Student: The target is adenosylmethionine-8-amino-7-oxononanoate aminotransferase from an Opitutae bacterium.

Target sequence: MLASGQVAERASLLGHEMEAAFTGHAHVRTFRQLGLTGSVEFKPASVDCWPTDTRAGYRVALAARRHGLVIRPLGDSILFVPPISIQADEVKHLVRAVRLAMDDTLSSLPTATR

Starting antibody Fv, with heavy (HC) and light (LC) chains each numbered sequentially: VH: EVQLVESGGGLVQPGGSLRLSCAASGFSLSNYRMSWVRQAPGKGLEWVSVISNSGTTYYADSVKGRFTISRHNSKNTLYLQMNSLRAEDTAVYYCARLDFTLDVWGQGTTVTVSS VL: DIVMTQSPSFLSASVGDRVTITCRASQGIYMYVAWYQQKPGKAPKLLIYAASRLQSGVPSRFSGSGSGTEFTLTISSLQPEDFATYYCQQGWLDEQLTFGQGTKLEIK

Predicted complex (target, then binder):
Amino acid sequence: MLASGQVAERASLLGHEMEAAFTGHAHVRTFRQLGLTGSVEFKPASVDCWPTDTRAGYRVALAARRHGLVIRPLGDSILFVPPISIQADEVKHLVRAVRLAMDDTLSSLPTATR
Amino acid sequence: EVQLVESGGGLVQPGGSLRLSCAASGFSLSNYRMSWVRQAPGKGLEWVSVISNSGTTYYADSVKGRFTISRHNSKNTLYLQMNSLRAEDTAVYYCARLDFTLDVWGQGTTVTVSS
Amino acid sequence: DIVMTQSPSFLSASVGDRVTITCRASQGIYMYVAWYQQKPGKAPKLLIYAASRLQSGVPSRFSGSGSGTEFTLTISSLQPEDFATYYCQQGWLDEQLTFGQGTKLEIK
Repeated sequence: MLASGQVAERASLLGHEMEAAFTGHAHVRTFRQLGLTGSVEFKPASVDCWPTDTRAGYRVALAARRHGLVIRPLGDSILFVPPISIQADEVKHLVRAVRLAMDDTLSSLPTATR
Repeated sequence: EVQLVESGGGLVQPGGSLRLSCAASGFSLSNYRMSWVRQAPGKGLEWVSVISNSGTTYYADSVKGRFTISRHNSKNTLYLQMNSLRAEDTAVYYCARLDFTLDVWGQGTTVTVSS
Repeated sequence: DIVMTQSPSFLSASVGDRVTITCRASQGIYMYVAWYQQKPGKAPKLLIYAASRLQSGVPSRFSGSGSGTEFTLTISSLQPEDFATYYCQQGWLDEQLTFGQGTKLEIK
């Protein structure tokens, strides 16, 4: 069980990792953090919206499973809801593996119906 | 096109100071961590410093206390202030964009510290 | 600190050869290793990231593998332009980046 100061340290690490991974990224609409939780919402690089039923978050979550991660998608988003006992190296790996899963998936998705 | 261009290298005496600049184009410097890496003549690559998106700075032990990394976001330029220079600081200095790896490099600028 | 130990330090090979360079991390770093190529008088160029992912524009004869502490870079059929020095680098500790000592690949 982590002390409250350790939880704050883990949350700060999550924030730094998310900022490094998602700030300015072509496929990130927005990301946010609340304590040791957060989310990232995806978008197409060149247009405003995915086609209906794309489920970008689900596709990223599937890709992330190849790295041994089980993460929670919600529509075009990924939710970061790690256990409170998460270790520092696991926080870093979690965020970076999502970034790799994004790179595997999002640039190849259809962006328009024409 | 994404590009980094270093400048400010030259010949300097031991104990002297020098400021290196790195101009970025094709991307916003504020969105990335940035790094300085050096290479002494005939030697391998040595990491020097990193500045994070939030402005937190990290230094190799060999330069800590003597070098300062900084950036000017509106000029899209990275800096390395080098003080108390030593002969072993002689190297080609590269700036590089850090996106978990060093994916974009400048051509380098040469610093020579003659004793 | 994470020490990256590269082997061999020097390699002589012929055009068309298959070449393998190895790198060992002093502690586990998952797959967070990068490989760089550097030609004389030039800046390093990223080849491989996350152990096995090919950077855009890099020929497919380059490949990488490994996880944890052991990593390899392979060139499947050596070309004249591949004679260079190769560096591995751990990207796990972003507050201290460390490189291997390099492998100089020369023509036999």

Tutor: All structures and binding effects here are computed estimates that experiments would need to confirm.

Student: LC Tyr30 hydrogen-bonds to target Asp89 and rests against His93, while the LC Gly91 backbone bonds to target Arg96. Is binding lost with LC Tyr30→Glu plus LC Gly91→Gln?

Tutor: Yes, predicted binding declines sharply, and no reliable pose emerges. Glutamate may repel target Asp89, or glutamine may crowd a space suited to glycine.

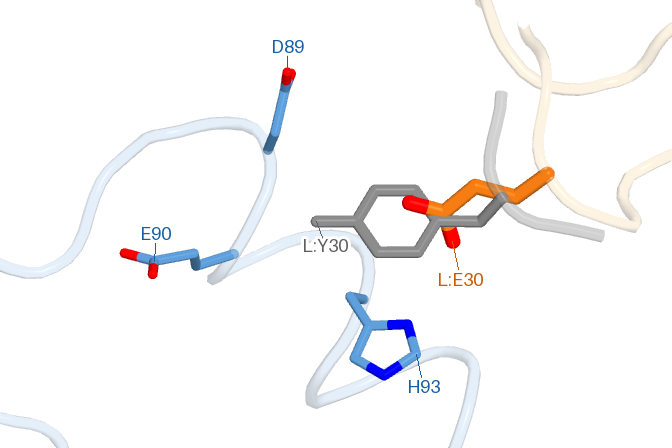
LC Tyr30→Glu near target Asp89, Glu90 and His93, with the old side chain gray, the new one orange and target residues blue. Only one of the repeated predictions is pictured each time, with dashes for its possible hydrogen bonds; a bond that most other predictions lack is treated as absent in the text.

Student: LC Arg53 hydrogen-bonds to target His67, lies against Leu100 and forms a salt bridge with Asp104. How does LC Arg53→Ile affect the thermodynamic favourability of binding?

Tutor: It is predicted to drop steeply, with no convincing complex. Isoleucine offers neither charge nor side-chain hydrogen bonding, so arginine's polar contacts probably matter.

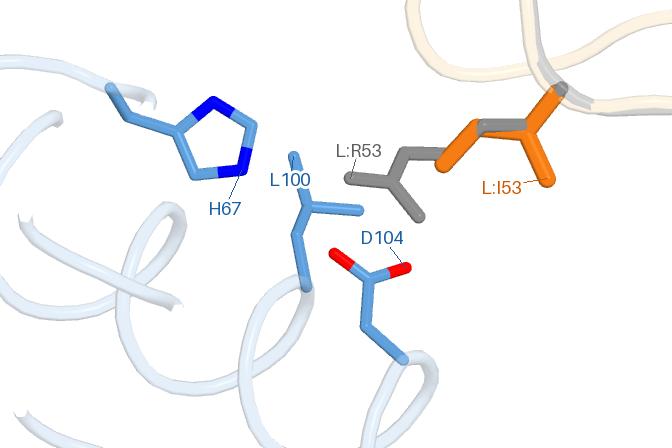
LC Arg53→Ile, overlaid on the earlier pose, with target His67, Leu100 and Asp104.

Student: HC Asn53 sits against target Glu19, and LC Met31 against target His67 and His93. Can you tell me whether HC Asn53→Thr with LC Met31→Ile damages the interface?

Tutor: No, it likely benefits binding, and this becomes the best design so far. HC Thr53 hydrogen-bonds to target Glu19, LC Ile31 only grazes target His67 and Leu100, and LC Glu95 gains a bond to target His16. Threonine's hydroxyl suits a carboxylate, though neither replacement can take sole credit.

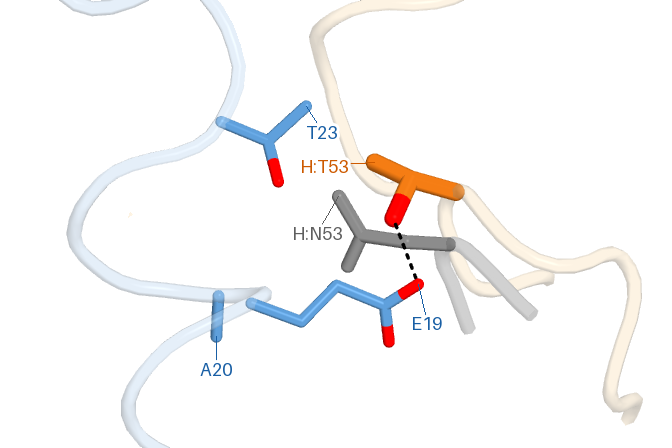
HC Asn53→Thr with target Glu19, Ala20 and Thr23.

Student: Framework residue LC Tyr49 leans on target Leu100. Is LC Tyr49→Arg, with LC Gly91→Leu at the backbone contact to target Arg96, likely to be harmful?

Tutor: Yes, likely very harmful, and the pose becomes uncertain. A charged group may suit leucine's nonpolar surface poorly, or LC position 91 may lack room.

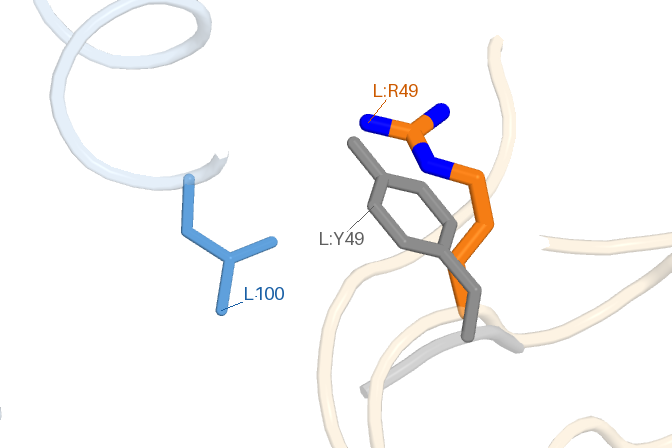
LC Tyr49→Arg, overlaid on the earlier pose, with target Leu100.

Student: HC Ser54 just brushes target Glu19, and HC Tyr58 target His16. Is binding lost with HC Ser54→Pro and HC Tyr58→Glu?

Tutor: Yes, predicted binding falls heavily, with no dependable pose. Such faint contacts don't explain that, though proline might distort the CDR-H2 loop.

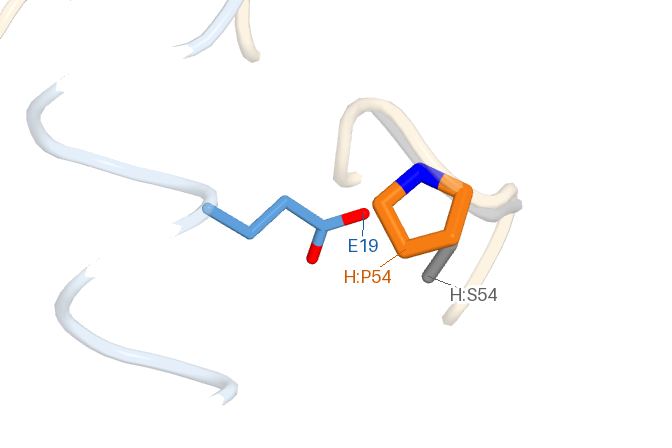
HC Ser54→Pro, overlaid on the earlier pose, with target Glu19.

Student: LC Gly91 bonds to target Arg96, and LC Glu95 to target His16. How does binding favourability respond to LC Gly91→Tyr with LC Glu95→Leu?

Tutor: The computed favourability goes far down. LC Tyr91 keeps the backbone bond, but LC Leu95 makes no lasting contact. LC Tyr32 stops packing against target His93, although LC Tyr49 gains a bond to target Asp103. The added ring may disturb its neighbours.

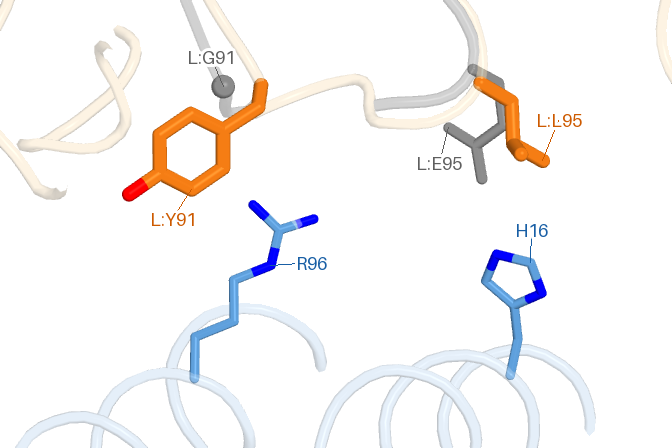
LC Gly91→Tyr and LC Glu95→Leu with target His16 and Arg96.

Student: LC Tyr30 now rests on target Asp89 and His93. Would LC Tyr30→Arg damage the interface, paired with LC Gly91→Ala beside target Arg96?

Tutor: No, binding likely holds, but neither replacement is kept. LC Arg30 forms a salt bridge with target Asp89 and still touches His93, while LC Ala91 retains the backbone bond. LC Trp92 gains packing against target Arg96, and LC Glu95 loses target His16. Alanine seems small enough to fit.

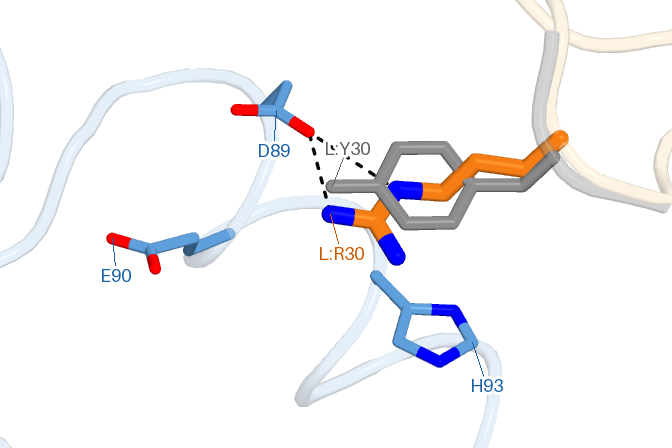
LC Tyr30→Arg with target Asp89, Glu90 and His93.

Student: HC Phe100 nestles against target Ala20, Ala21 and Arg96. LC Arg53 contacts target His67, Leu100 and Asp104, near the like-charged Arg66. Is HC Phe100→Ile with LC Arg53→Lys likely to be harmful?

Tutor: Yes, likely severely so, with no trustworthy pose. Both replacements are conservative, but isoleucine lacks the flat ring, and lysine lacks arginine's reach and branched bonding group. Either could matter.

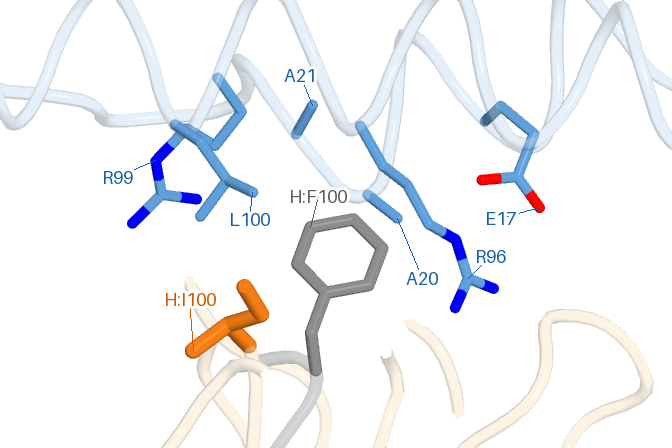
HC Phe100→Ile, overlaid on the earlier pose, with target Ala20, Ala21 and Arg96.

Student: HC Asn31 touches target Gly24, and LC Glu95 bonds to target His16. Is binding lost with HC Asn31→His and LC Glu95→Asp?

Tutor: No, it's predicted to be preserved, and the best design so far stays. HC His31 covers target Thr23 and Gly24, and HC Thr53 adds packing against target Glu19. The shorter LC Asp95 loses steady contact, so the bond it gives up may be dispensable, or offset by these gains.

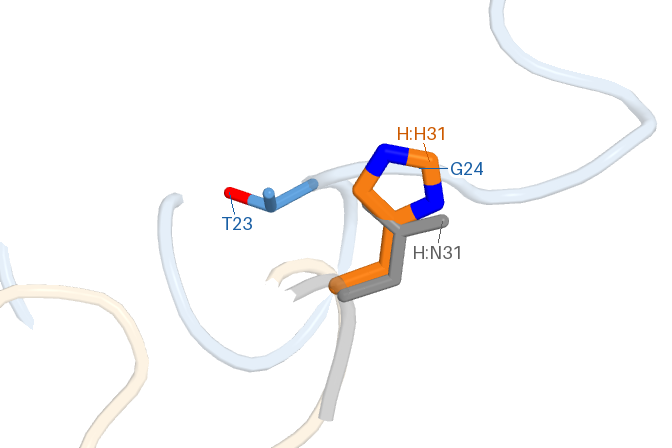
HC Asn31→His with target Thr23 and Gly24.

Student: LC Tyr32 hydrogen-bonds to target His93 and presses against it and Arg96, while LC Tyr49 meets target Leu100. What do LC Tyr32→Trp and LC Tyr49→Phe do to binding favourability?

Tutor: It plunges in the prediction, and no clear pose remains. Both positions stay aromatic but lose their hydroxyls. Tryptophan may be too large beside target His93, though its effect isn't isolated.

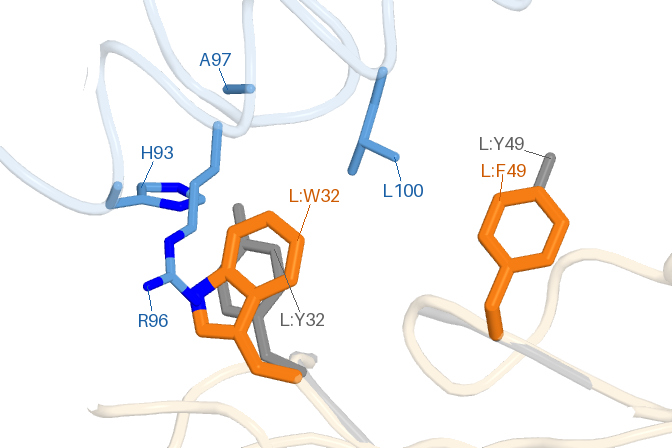
LC Tyr32→Trp and LC Tyr49→Phe, overlaid on the earlier pose, with target His93, Arg96 and Leu100.

Student: Can you tell me whether HC Asn31→Gln, by target Gly24, and HC Phe100→Thr, by target Ala20, Ala21 and Arg96, damage the interface?

Tutor: Yes, binding likely suffers greatly, and the candidate has no settled pose. Histidine seemed tolerable at HC position 31, so suspicion falls on threonine, which would cover little of the alanine patch.

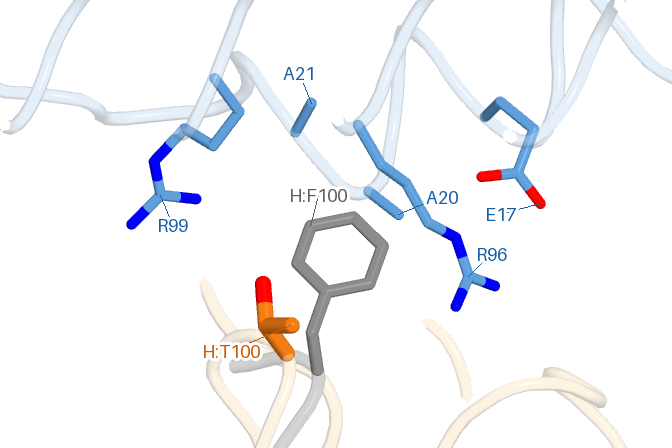
HC Phe100→Thr, overlaid on the earlier pose, with target Ala20, Ala21 and Arg96.

Student: HC Arg33 skims target Ala20. Is HC Arg33→Leu likely to be harmful alongside HC Phe100→Asp, which replaces the ring on that same patch?

Tutor: Yes, likely very harmful, with no credible complex. Aspartate might pair with target Arg96, but burying charge against alanines is probably costly. Losing HC Arg33 could also contribute.

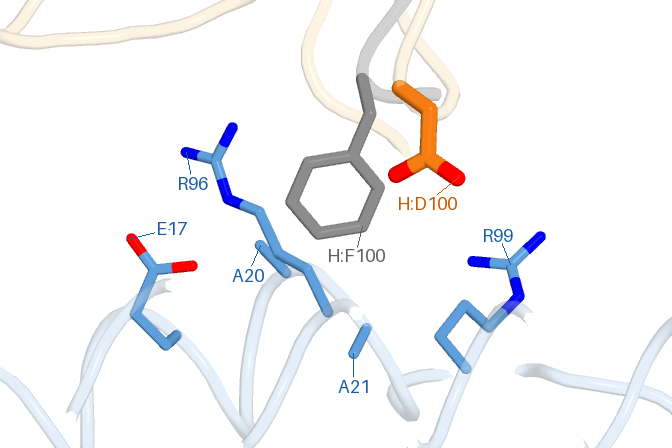
HC Phe100→Asp, overlaid on the earlier pose, with target Ala20, Ala21 and Arg96.

Student: Is binding lost with HC Phe100→Gly at the target's alanine patch and LC Arg53→Ile at the salt bridge to target Asp104?

Tutor: Yes, predicted binding declines drastically, without a reliable pose. Glycine would leave a gap, but LC Arg53→Ile is already very damaging alone in the predictions, so this candidate says little about HC position 100.

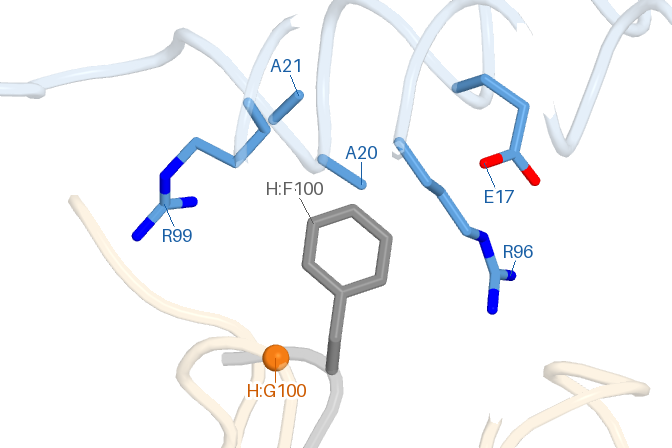
HC Phe100→Gly, overlaid on the earlier pose, with target Ala20, Ala21 and Arg96.

Student: LC Leu93 makes only glancing contact with target Lys92. How is binding favourability affected by LC Leu93→Asp?

Tutor: It is predicted to go up, making this the best design so far. LC Asp93 still only grazes target Lys92. Elsewhere, HC Ser54 gains a hydrogen bond to target Glu19, and LC Glu95 loses its bond to target His16. Attraction to the lysine may help, but no salt bridge appears, so the local contacts don't settle the reason.

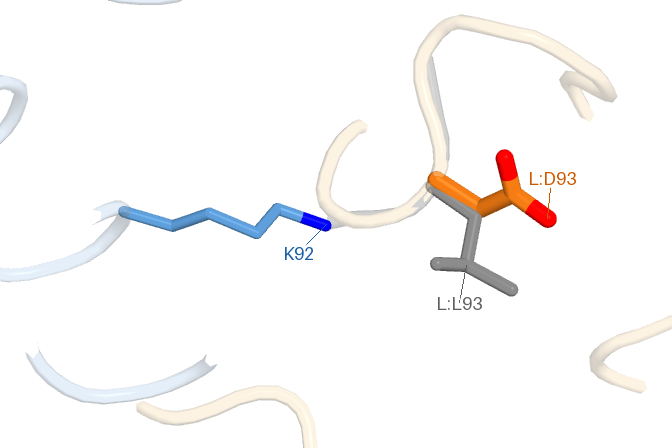
LC Leu93→Asp with target Lys92.

Student: HC Arg33 now lightly touches target His16 and Ala20. Does HC Arg33→Gln damage the interface?

Tutor: Yes, binding likely suffers. HC Gln33 only brushes target Ala20. HC Ser54 loses a bond to target Glu19, and LC Asp94 loses its salt bridge with target Arg96. The arginine may support these contacts indirectly.

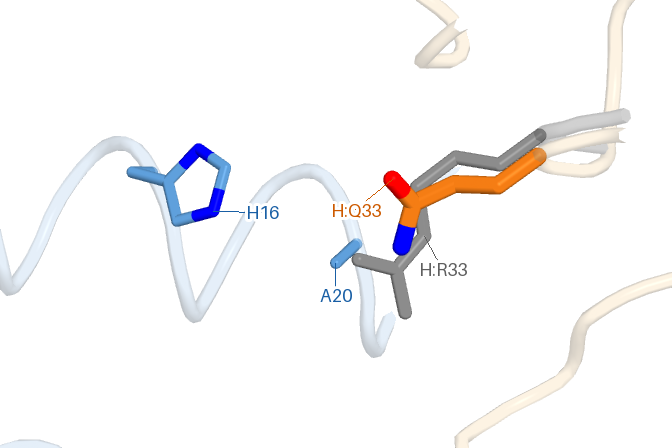
HC Arg33→Gln with target His16 and Ala20.

Student: LC Trp92 spans target Asp89, Lys92, His93 and Arg96, with backbone bonds to Lys92 and Arg96. LC Asp94 bonds to target His16 and pairs with Arg96, near the like-charged Glu17. Is LC Trp92→Arg with LC Asp94→Ser likely to be harmful?

Tutor: Yes, likely very harmful. LC Arg92 makes only a salt bridge with target Asp89, and LC Ser94 scarcely reaches target Glu17. LC Arg53 also loses its bond to target His67. Gains elsewhere, including a bridge from LC Asp93 to target Lys92, apparently cannot replace the ring's broad coverage and the hold on target Arg96.

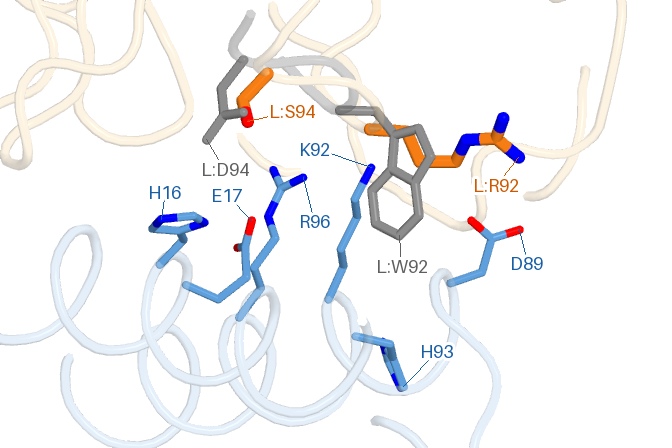
LC Trp92→Arg and LC Asp94→Ser with target His16, Glu17, Asp89, Lys92, His93 and Arg96.

Student: LC Tyr32 contacts target His93 and Arg96, and LC Asp94 target His16 and Arg96. Is binding lost with LC Tyr32→Gly and LC Asp94→Trp?

Tutor: Yes, predicted binding drops steeply, leaving no well-defined pose. Glycine removes a ring and tryptophan swaps charge for bulk, so both probably loosen the grip on target Arg96.

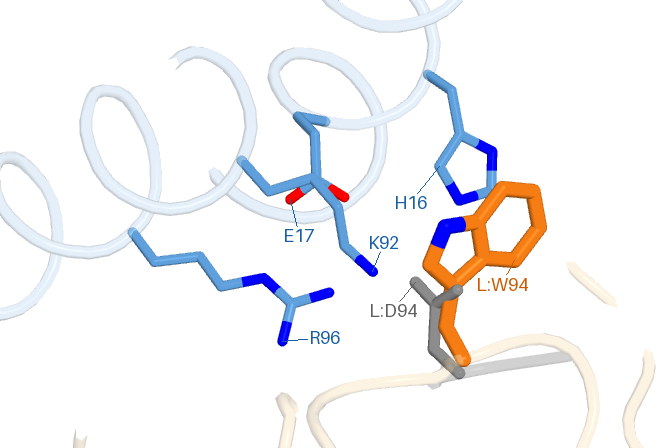
LC Asp94→Trp, overlaid on the earlier pose, with target His16, Glu17, Lys92 and Arg96.

Student: Which design is best overall?

Tutor: The one carrying HC Asn53→Thr, LC Met31→Ile and LC Leu93→Asp. Its predicted binding is far better than the starting design's, with moderate confidence in the interface.

Final sequence: VH: EVQLVESGGGLVQPGGSLRLSCAASGFSLSNYRMSWVRQAPGKGLEWVSVISTSGTTYYADSVKGRFTISRHNSKNTLYLQMNSLRAEDTAVYYCARLDFTLDVWGQGTTVTVSS VL: DIVMTQSPSFLSASVGDRVTITCRASQGIYIYVAWYQQKPGKAPKLLIYAASRLQSGVPSRFSGSGSGTEFTLTISSLQPEDFATYYCQQGWDDEQLTFGQGTKLEIK

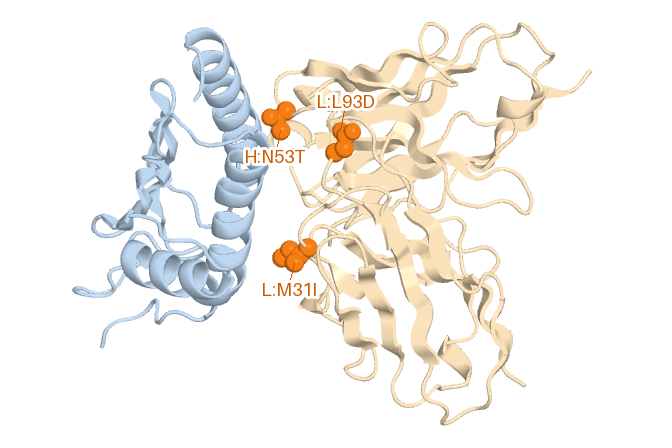
The final complex, with the target pale blue, the binder pale orange and side chains that differ from the start as orange spheres.

Student: What does this target want from a binder?

Tutor: The predictions favour aromatic rings around the target helix bearing His93 and Arg96: LC Tyr32, LC Trp92 and HC Phe100, which also covers target Ala20 and Ala21. Target Arg96 takes backbone bonds from LC Gly91 and LC Trp92, plus a salt bridge from LC Asp94. HC Asp99 pairs with target Arg99. LC Arg53 supplies a long, positive side chain for target His67 and Asp104, while LC Tyr49 and LC Ala50 cover target Leu100.

At the edges, they favour small hydroxyl-bearing residues at HC positions 53 and 54 for target Glu19, aspartate at LC 93 and arginine at HC 33. LC 30, LC 95 and HC 31 appear to allow some variation.

They argue against anything larger than alanine at LC 91, replacing the central rings, or stripping the charge from LC Arg53 or LC Asp94. The warning about LC Arg53 rests on an isolated replacement, whereas the others come from paired changes and are less certain.